An arginine, lined up with others along one helix, was the most distinctive residue of the site on the target, a bacterial DUF3368 domain-containing protein. Beside it lay a nonpolar patch bordered by further charged side chains. The starting design was a 65-residue minibinder. All structures and outcomes described here were computed, and none was tested experimentally.

Target sequence: MIAVSDTSPVNYLLLIDQIDLLPRLFQQIIIPDVVRKEMLDPLAPPALQQWITHPPSWLTVQTVSGVDTTLNALDPGEQAAITLAQTLPADLLIIDERLGRRVASDRGIPIIGTLGILDDAASQGLIELADAIARLQQTNFRISRRIIQTLLENRA

Starting binder sequence: QDDDEDDAFIIKYLIMKLIEKSKRKSELMKLFDKYYYQDDFDKLLKILKFIRKVVKEEEEEEEEQ

Folding the sequences together gives this model.
Amino acid sequence: MIAVSDTSPVNYLLLIDQIDLLPRLFQQIIIPDVVRKEMLDPLAPPALQQWITHPPSWLTVQTVSGVDTTLNALDPGEQAAITLAQTLPADLLIIDERLGRRVASDRGIPIIGTLGILDDAASQGLIELADAIARLQQTNFRISRRIIQTLLENRA
Amino acid sequence: QDDDEDDAFIIKYLIMKLIEKSKRKSELMKLFDKYYYQDDFDKLLKILKFIRKVVKEEEEEEEEQ
Repeated sequence: MIAVSDTSPVNYLLLIDQIDLLPRLFQQIIIPDVVRKEMLDPLAPPALQQWITHPPSWLTVQTVSGVDTTLNALDPGEQAAITLAQTLPADLLIIDERLGRRVASDRGIPIIGTLGILDDAASQGLIELADAIARLQQTNFRISRRIIQTLLENRA
Repeated sequence: QDDDEDDAFIIKYLIMKLIEKSKRKSELMKLFDKYYYQDDFDKLLKILKFIRKVVKEEEEEEEEQ
């Protein structure tokens, strides 16, 4: 299973010390070079900057060309991630941003967010979902209380 | 409202995950297709609970056989 990721899912998985879920769930993880540059931005979290400077061997960085002008409303990282997911094609696009998710879904691209990654990993017995959600709540990641309850009840 | 769209996305993900496990996948997809583009949390949650019950009953039937 080949996945393309945007910046946000990588950031939050790293912040909660669960970045190694990605190579356990997917055969190949690819990020656009634009996304790599976002991670290197001086305003990005220092842990993310350090991590991408010494990237793991399982991470592939790929330059993206031919970004469709219909994507102009999206951030450059999202534009590149959607374009790359279509051209490979990827089996899955890992993306958290609302507009990017909607555009990818409308294009028939299979998508998953950070919460879906954690739920999928928990379903495989790789993590405890409640613990991962608690760690995620210590970041600035936004989760509604009703979704936390739904995710935890769905596994019961 | 913005939370509604984010929440709907997660519930739709959970619904699809359950449908993929079901012996009645095609039937449940037809049901879900009617609601796929809606962001109404309460309606989507009702659909999730219904499909979860179907899958749970399927699992119980397998254990009895």

The binder's acidic N-terminal stretch faced target Arg98, Arg101, Arg102 and Arg146, and the rest of its first helix ran across the nonpolar patch. Each trial was compared with the parent, meaning the best design up to that point.

After E5D, the predicted affinity for the target was lower. Binder Glu5, in the first helix, had packed against target Arg98 and formed salt bridges with Arg98 and Arg102. Aspartate retained only the packing. It carries the same charge but is one methylene shorter, so the loss probably reflected insufficient reach.

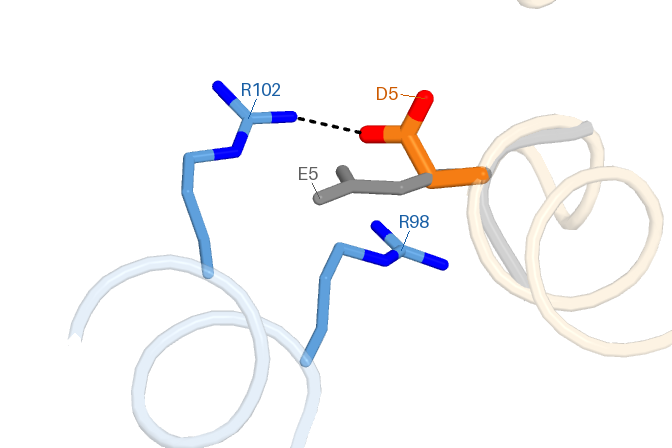
E5D near target Arg98 and Arg102, with the old side chain gray, the new one orange and target residues blue. Here and below, any dashes link polar atoms that lie close in one sampled model; the text goes by what most predictions agree on, which may be fewer bonds.

Judged against the parent, the E5A/K17L variant's predicted hold on the target was much looser. The model could not place this binder reliably. The mutations removed both the Glu5 carboxylate and the amine of Lys17, further along the helix, which had formed a salt bridge with target Asp119 and a hydrogen bond with Ser123. Either loss could have been responsible.

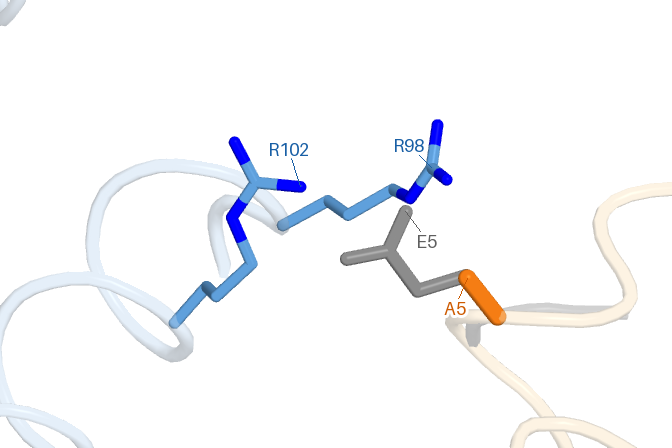
E5A beside target Arg98 and Arg102.

Predicted binding with F41G/L48E worsened. In the binder's third helix, Phe41 had rested against target Arg146, which glycine only grazed. Leu48 had brushed target Thr150 and Asn154, whereas glutamate found no stable partner. Binder Asp42 and Leu45 picked up contacts with Arg146, but Ile10 lost target Leu151. Reduced packing or a glycine-weakened helix may have contributed, although the mutations were not separated.

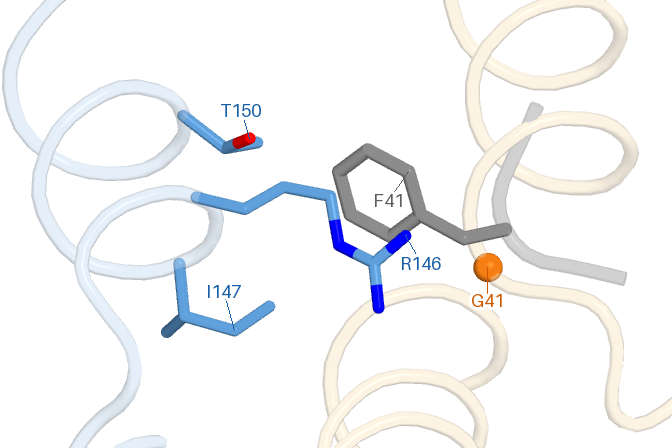
F41G with target Arg146, Ile147 and Thr150.

After I10V, the computed affinity was about the same, and the parent was retained. Valine sat against target Leu115, Ile147 and Leu151 just as isoleucine had, suggesting that this patch accepted either branched hydrophobic residue. Elsewhere, binder Asp6 gained packing with target Arg98 and Phe9 with Gly113, while Glu5 lost its salt bridge to Arg98.

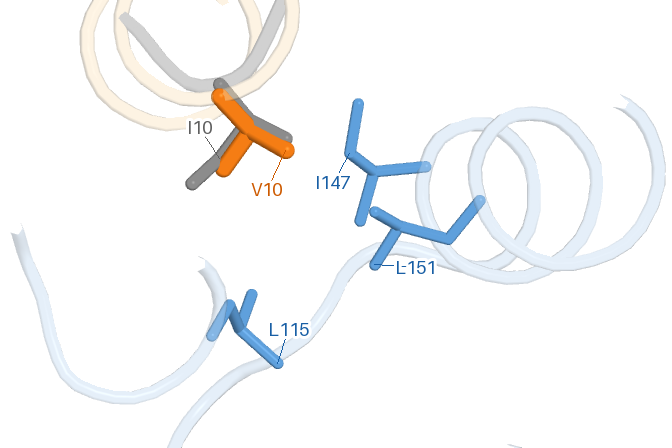
I10V among target Leu115, Ile147 and Leu151.

The E5F variant's modelled hold on the target was far looser than the parent's. Phenylalanine lay against target Arg98 and Arg102 but could not form glutamate's salt bridges. Aromatic rings can interact favorably with arginine, yet here that was apparently a poor substitute for a negative charge.

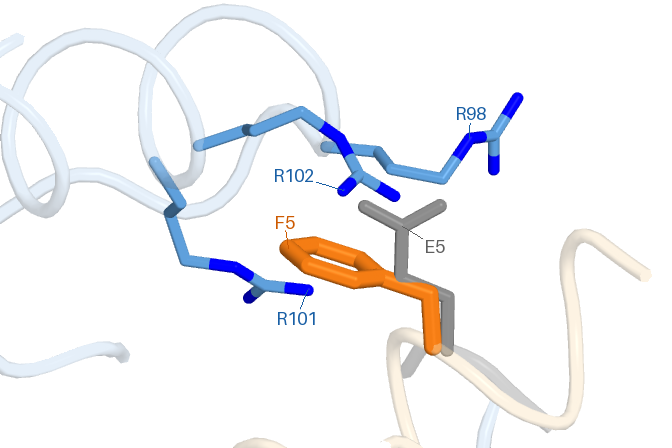
E5F with target Arg98, Arg101 and Arg102.

Predicted binding with D7W/L45H worsened sharply. No reliable bound arrangement emerged. Binder Asp7, in the first helix, had hydrogen-bonded to target Ser144, formed a salt bridge with Arg146 and packed against Arg146 and Ile147. Leu45, in the third helix, had only skimmed target Thr150. Replacing the well-connected aspartate with a bulky, neutral ring was the likelier cause, though this pair could not establish it.

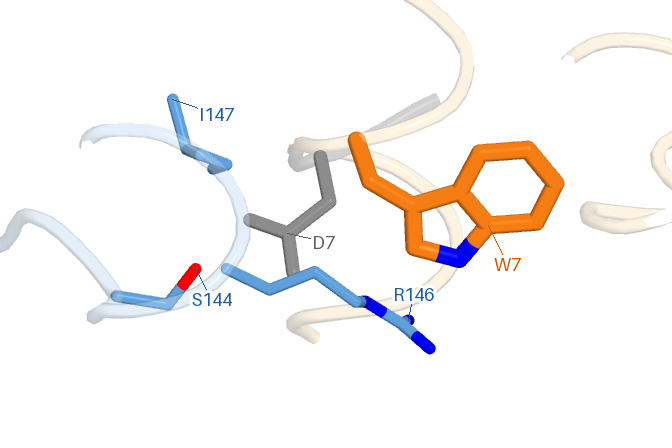
D7W with target Ser144, Arg146 and Ile147.

After E5L, the expected affinity was much lower. Leucine preserved the packing against target Arg98 but formed no salt bridge. Together with the aspartate and phenylalanine variants, this suggested that binder position 5 needed both a negative charge and the length to deliver it.

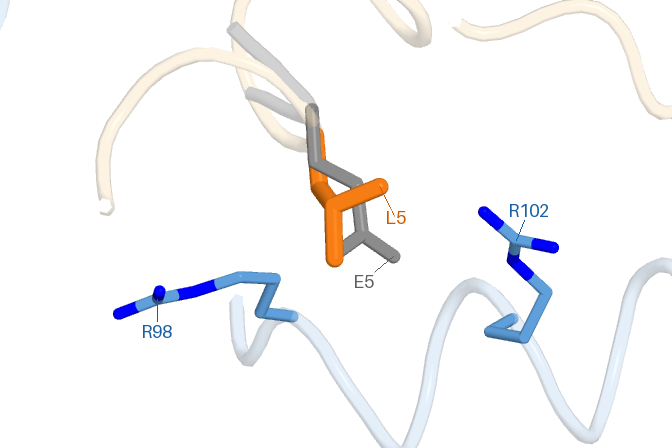
E5L next to target Arg98 and Arg102.

Judged against the parent, the Y13H variant's predicted hold was firmer, and it became the new parent. Binder Tyr13, in the first helix, had packed against target Ile112, Gly116 and Asp119, with hydrogen bonds to Asp119 and the Gly116 backbone. Histidine stayed against Ile112 and Gly116 but hydrogen-bonded to Asp120 instead. Binder Lys17 also gained a salt bridge to Asp120, so the smaller ring may have let both residues engage this acidic edge.

As with I10V, binder Asp6 and Phe9 gained packing, and Glu5 gave up its salt bridge to target Arg98. Because that loss was tolerated, the bridge to Arg102, absent whenever a Glu5 replacement could be placed, appeared to be the more important one.

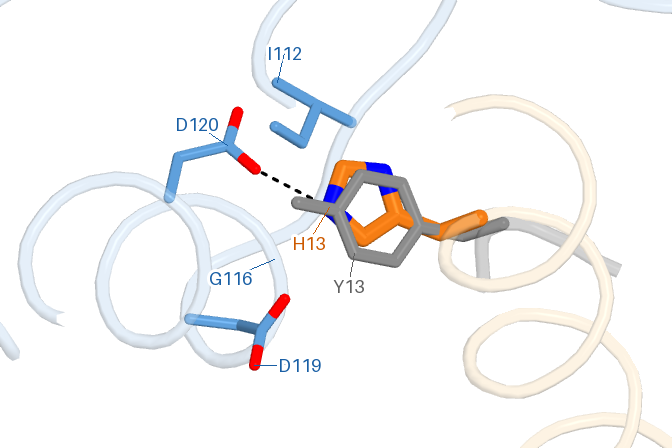
Y13H with target Ile112, Gly116, Asp119 and Asp120.

Predicted binding with Q1N/I10V improved, and both mutations joined Y13H in the parent. At the binder's N-terminus, Gln1 had made no lasting contact, while asparagine lightly touched target Arg146. Val10 again kept isoleucine's partners, Leu115, Ile147 and Leu151. These small differences did not explain the gain. I10V alone had been neutral, but only with Tyr13 present, so neither mutation could be credited.

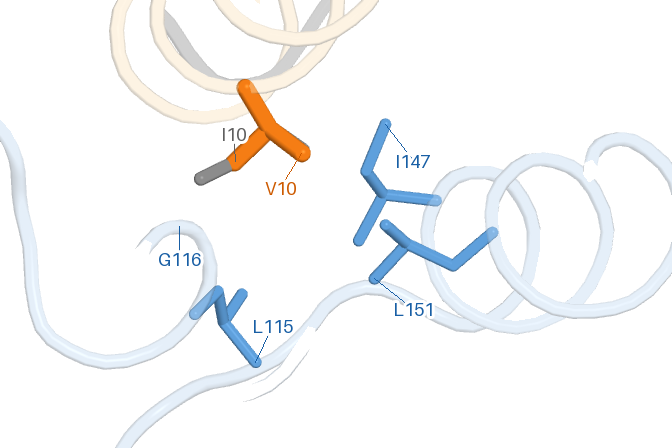
I10V with target Leu115, Gly116, Ile147 and Leu151.

After N1Y/I11F, the computed affinity was far lower. Tyr1 lost the light touch on target Arg146. In the first helix, Phe11 retained isoleucine's contact with target Ile147 and added Thr150, and His13 gained contacts with Asp119. However, packing was lost between binder Asp3 and target Ser144, Leu14 and Asn154, and Lys17 and Asp120. The larger ring at position 11 may have shifted the helix, although Tyr1 could also have contributed.

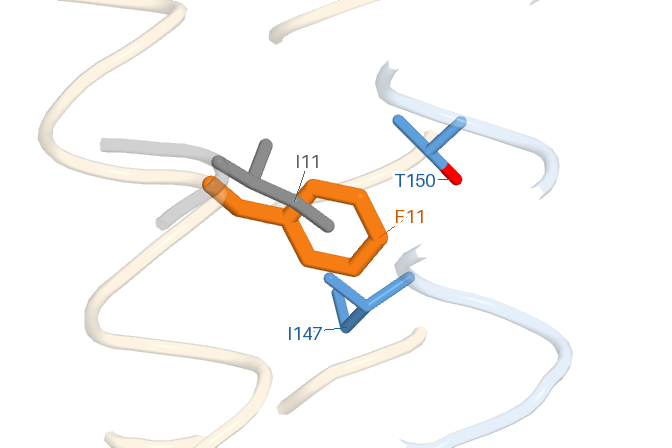
I11F against target Ile147 and Thr150.

The V54T variant's modelled hold was neither firmer nor looser than the parent's, and the mutation was not kept. Neither side chain at this third-helix position engaged the target consistently, which probably explained the tolerance for a hydroxyl. Binder Arg52 lost its hydrogen bond to the backbone of target Ala156 without evident cost.

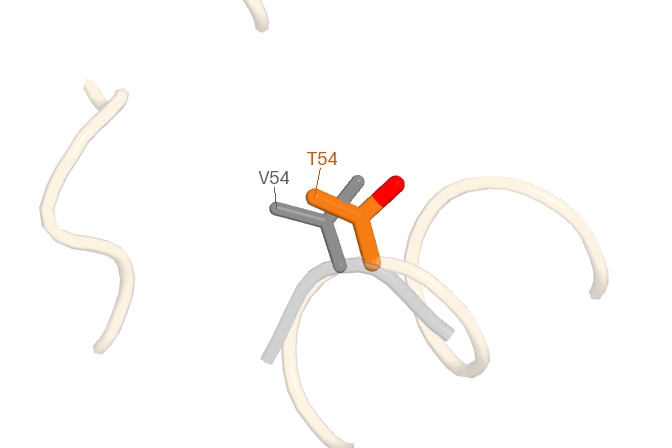
V54T, with no target residue near enough to be drawn.

Predicted binding with L45Y held, leaving the parent unchanged. Where binder Leu45 had grazed target Thr150, tyrosine packed against it and hydrogen-bonded to Glu153. The added contacts brought no clear benefit, perhaps because a hydrogen bond at the rim of an interface competes with water.

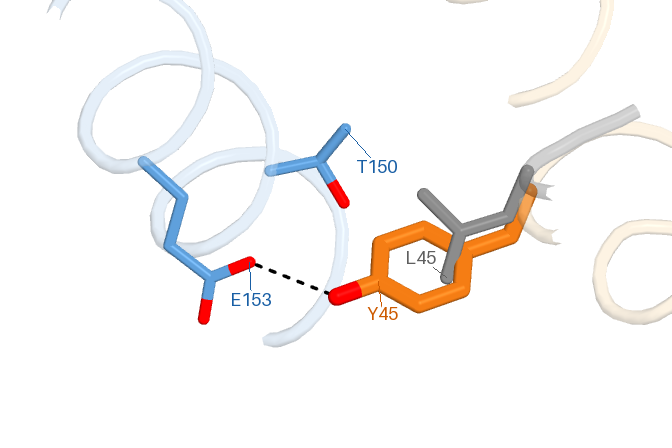
L45Y with target Thr150 and Glu153.

After I11V/R52L, the expected affinity was much lower. Binder Ile11 had packed against target Ile147, but the shorter valine made only glancing contact with Ile147 and Thr150. Arg52, in the third helix, had rested on target Asn154 and hydrogen-bonded to the backbone of Asn154 and Ala156. Leucine, which has no side-chain donor, merely brushed Asn154. Binder Asp3 and Lys17 also lost packing, and the penalty could not be apportioned between the mutations.

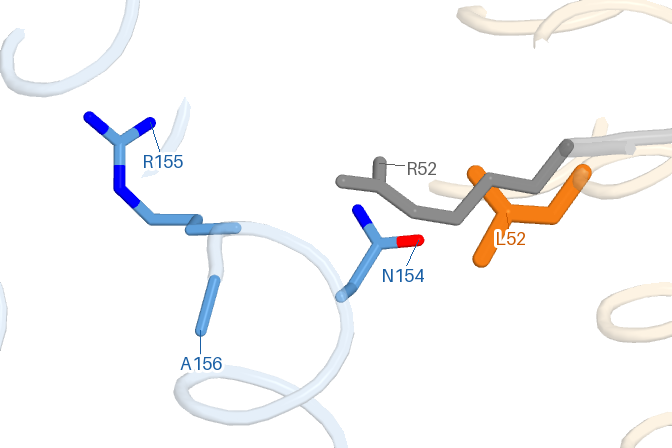
R52L near target Asn154, Arg155 and Ala156.

Judged against the parent, the D7Y variant's predicted hold was far looser. Tyrosine still packed against target Arg146 and Ile147 and added packing and a hydrogen bond with Thr150, but it lost aspartate's bonds to Ser144 and Arg146. Nearby, binder Asp3 lost its salt bridge to target Arg142, and new contacts from Asp2 and Asp3 did not compensate. This single mutation supported the inference from D7W/L45H that position 7 favored a compact acid over a large aromatic residue.

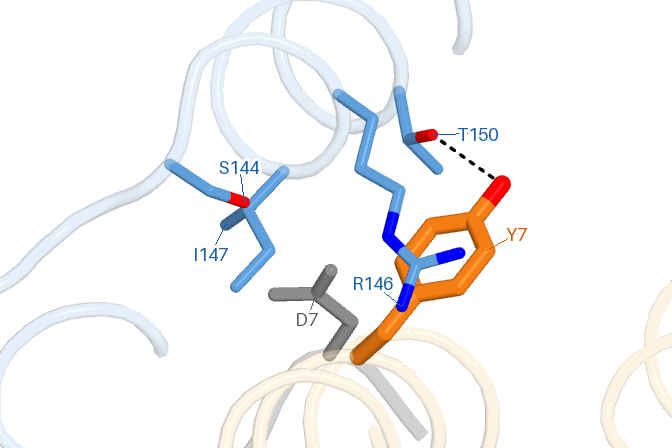
D7Y with target Ser144, Arg146, Ile147 and Thr150.

Computed binding with L18N/R52L worsened. Neither leucine nor asparagine at position 18, in the first helix, made steady contact with the target. Leu52 packed against target Asn154 but lacked arginine's hydrogen bonds to the backbone, and binder Leu14 and Lys17 lost packing with Asn154 and Asp120, respectively. Both R52L variants had therefore fared poorly, consistent with a role for Arg52, although each carried another mutation.

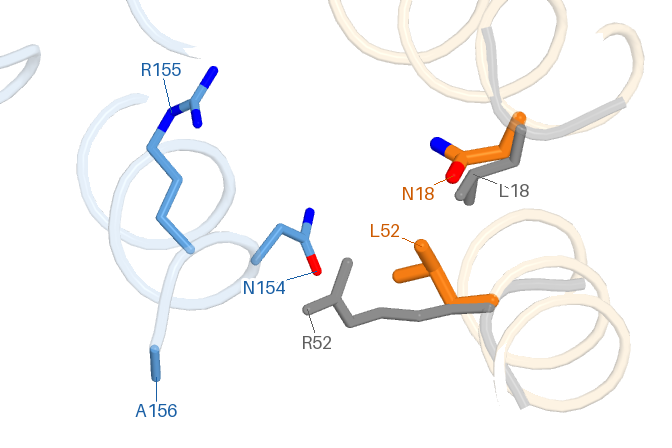
R52L and L18N, with target Asn154, Arg155 and Ala156.

After L48Q/F50L, the predicted affinity was lower. Gln48 replaced leucine's faint contacts with target Thr150 and Asn154 with a hydrogen bond to Asn154, while position 50 stayed clear of the target. Binder Asp3 lost its packing against target Ser144. The contacts offered little explanation, and altered packing of the third helix within the binder remained a possibility.

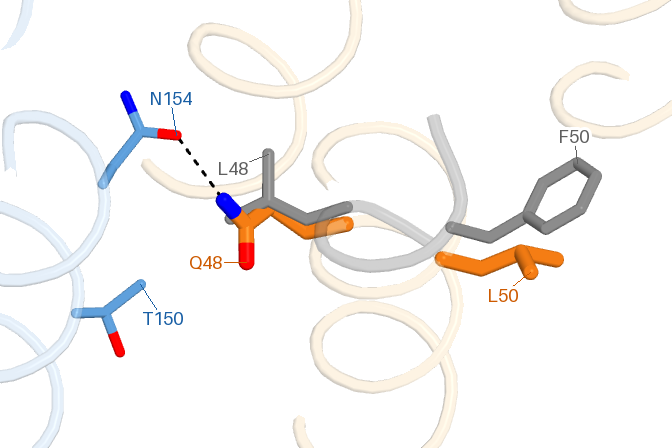
L48Q and F50L, with target Thr150 and Asn154.

The best design overall was Q1N/I10V/Y13H. It had a confidently modelled interface and was predicted to bind much better than the starting design.

Final binder sequence: NDDDEDDAFVIKHLIMKLIEKSKRKSELMKLFDKYYYQDDFDKLLKILKFIRKVVKEEEEEEEEQ

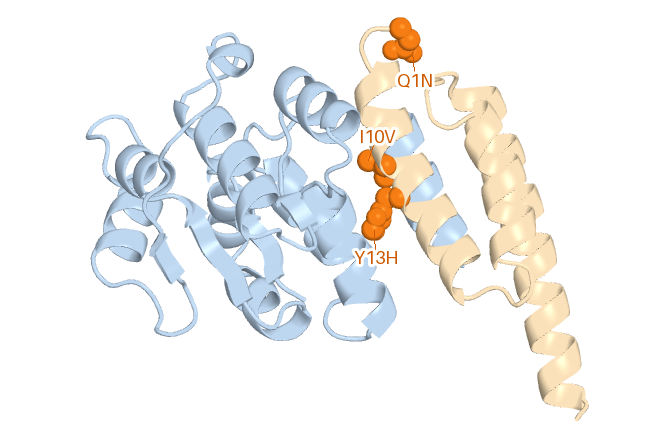
The final complex, with the target pale blue, the binder pale orange and side chains that differ from the start as orange spheres.

Overall, the predictions favored a binder helix with an acidic start, a hydrophobic middle and polar residues facing the target's aspartates. The clearest preferences were for glutamate at binder position 5, long enough to reach target Arg102, and aspartate at position 7, against Ser144 and Arg146. Binder Asp3, Asp4 and Asp6 paired with other arginines or shared Arg146, while Phe9 and Leu14 supplied packing, though none of these was varied. Position 10 accepted isoleucine or valine against target Leu115, Ile147 and Leu151, and histidine was preferred to tyrosine at position 13, near Asp120.

On weaker evidence from paired mutations, the predictions also favored keeping binder Ile11 against target Ile147, Lys17 by Asp119 and Asp120, Phe41 on Arg146 and Arg52 at the target's C-terminus. They argued against shortening or neutralizing Glu5, placing a large ring at position 7, or assuming that extra contacts at the rim would strengthen binding.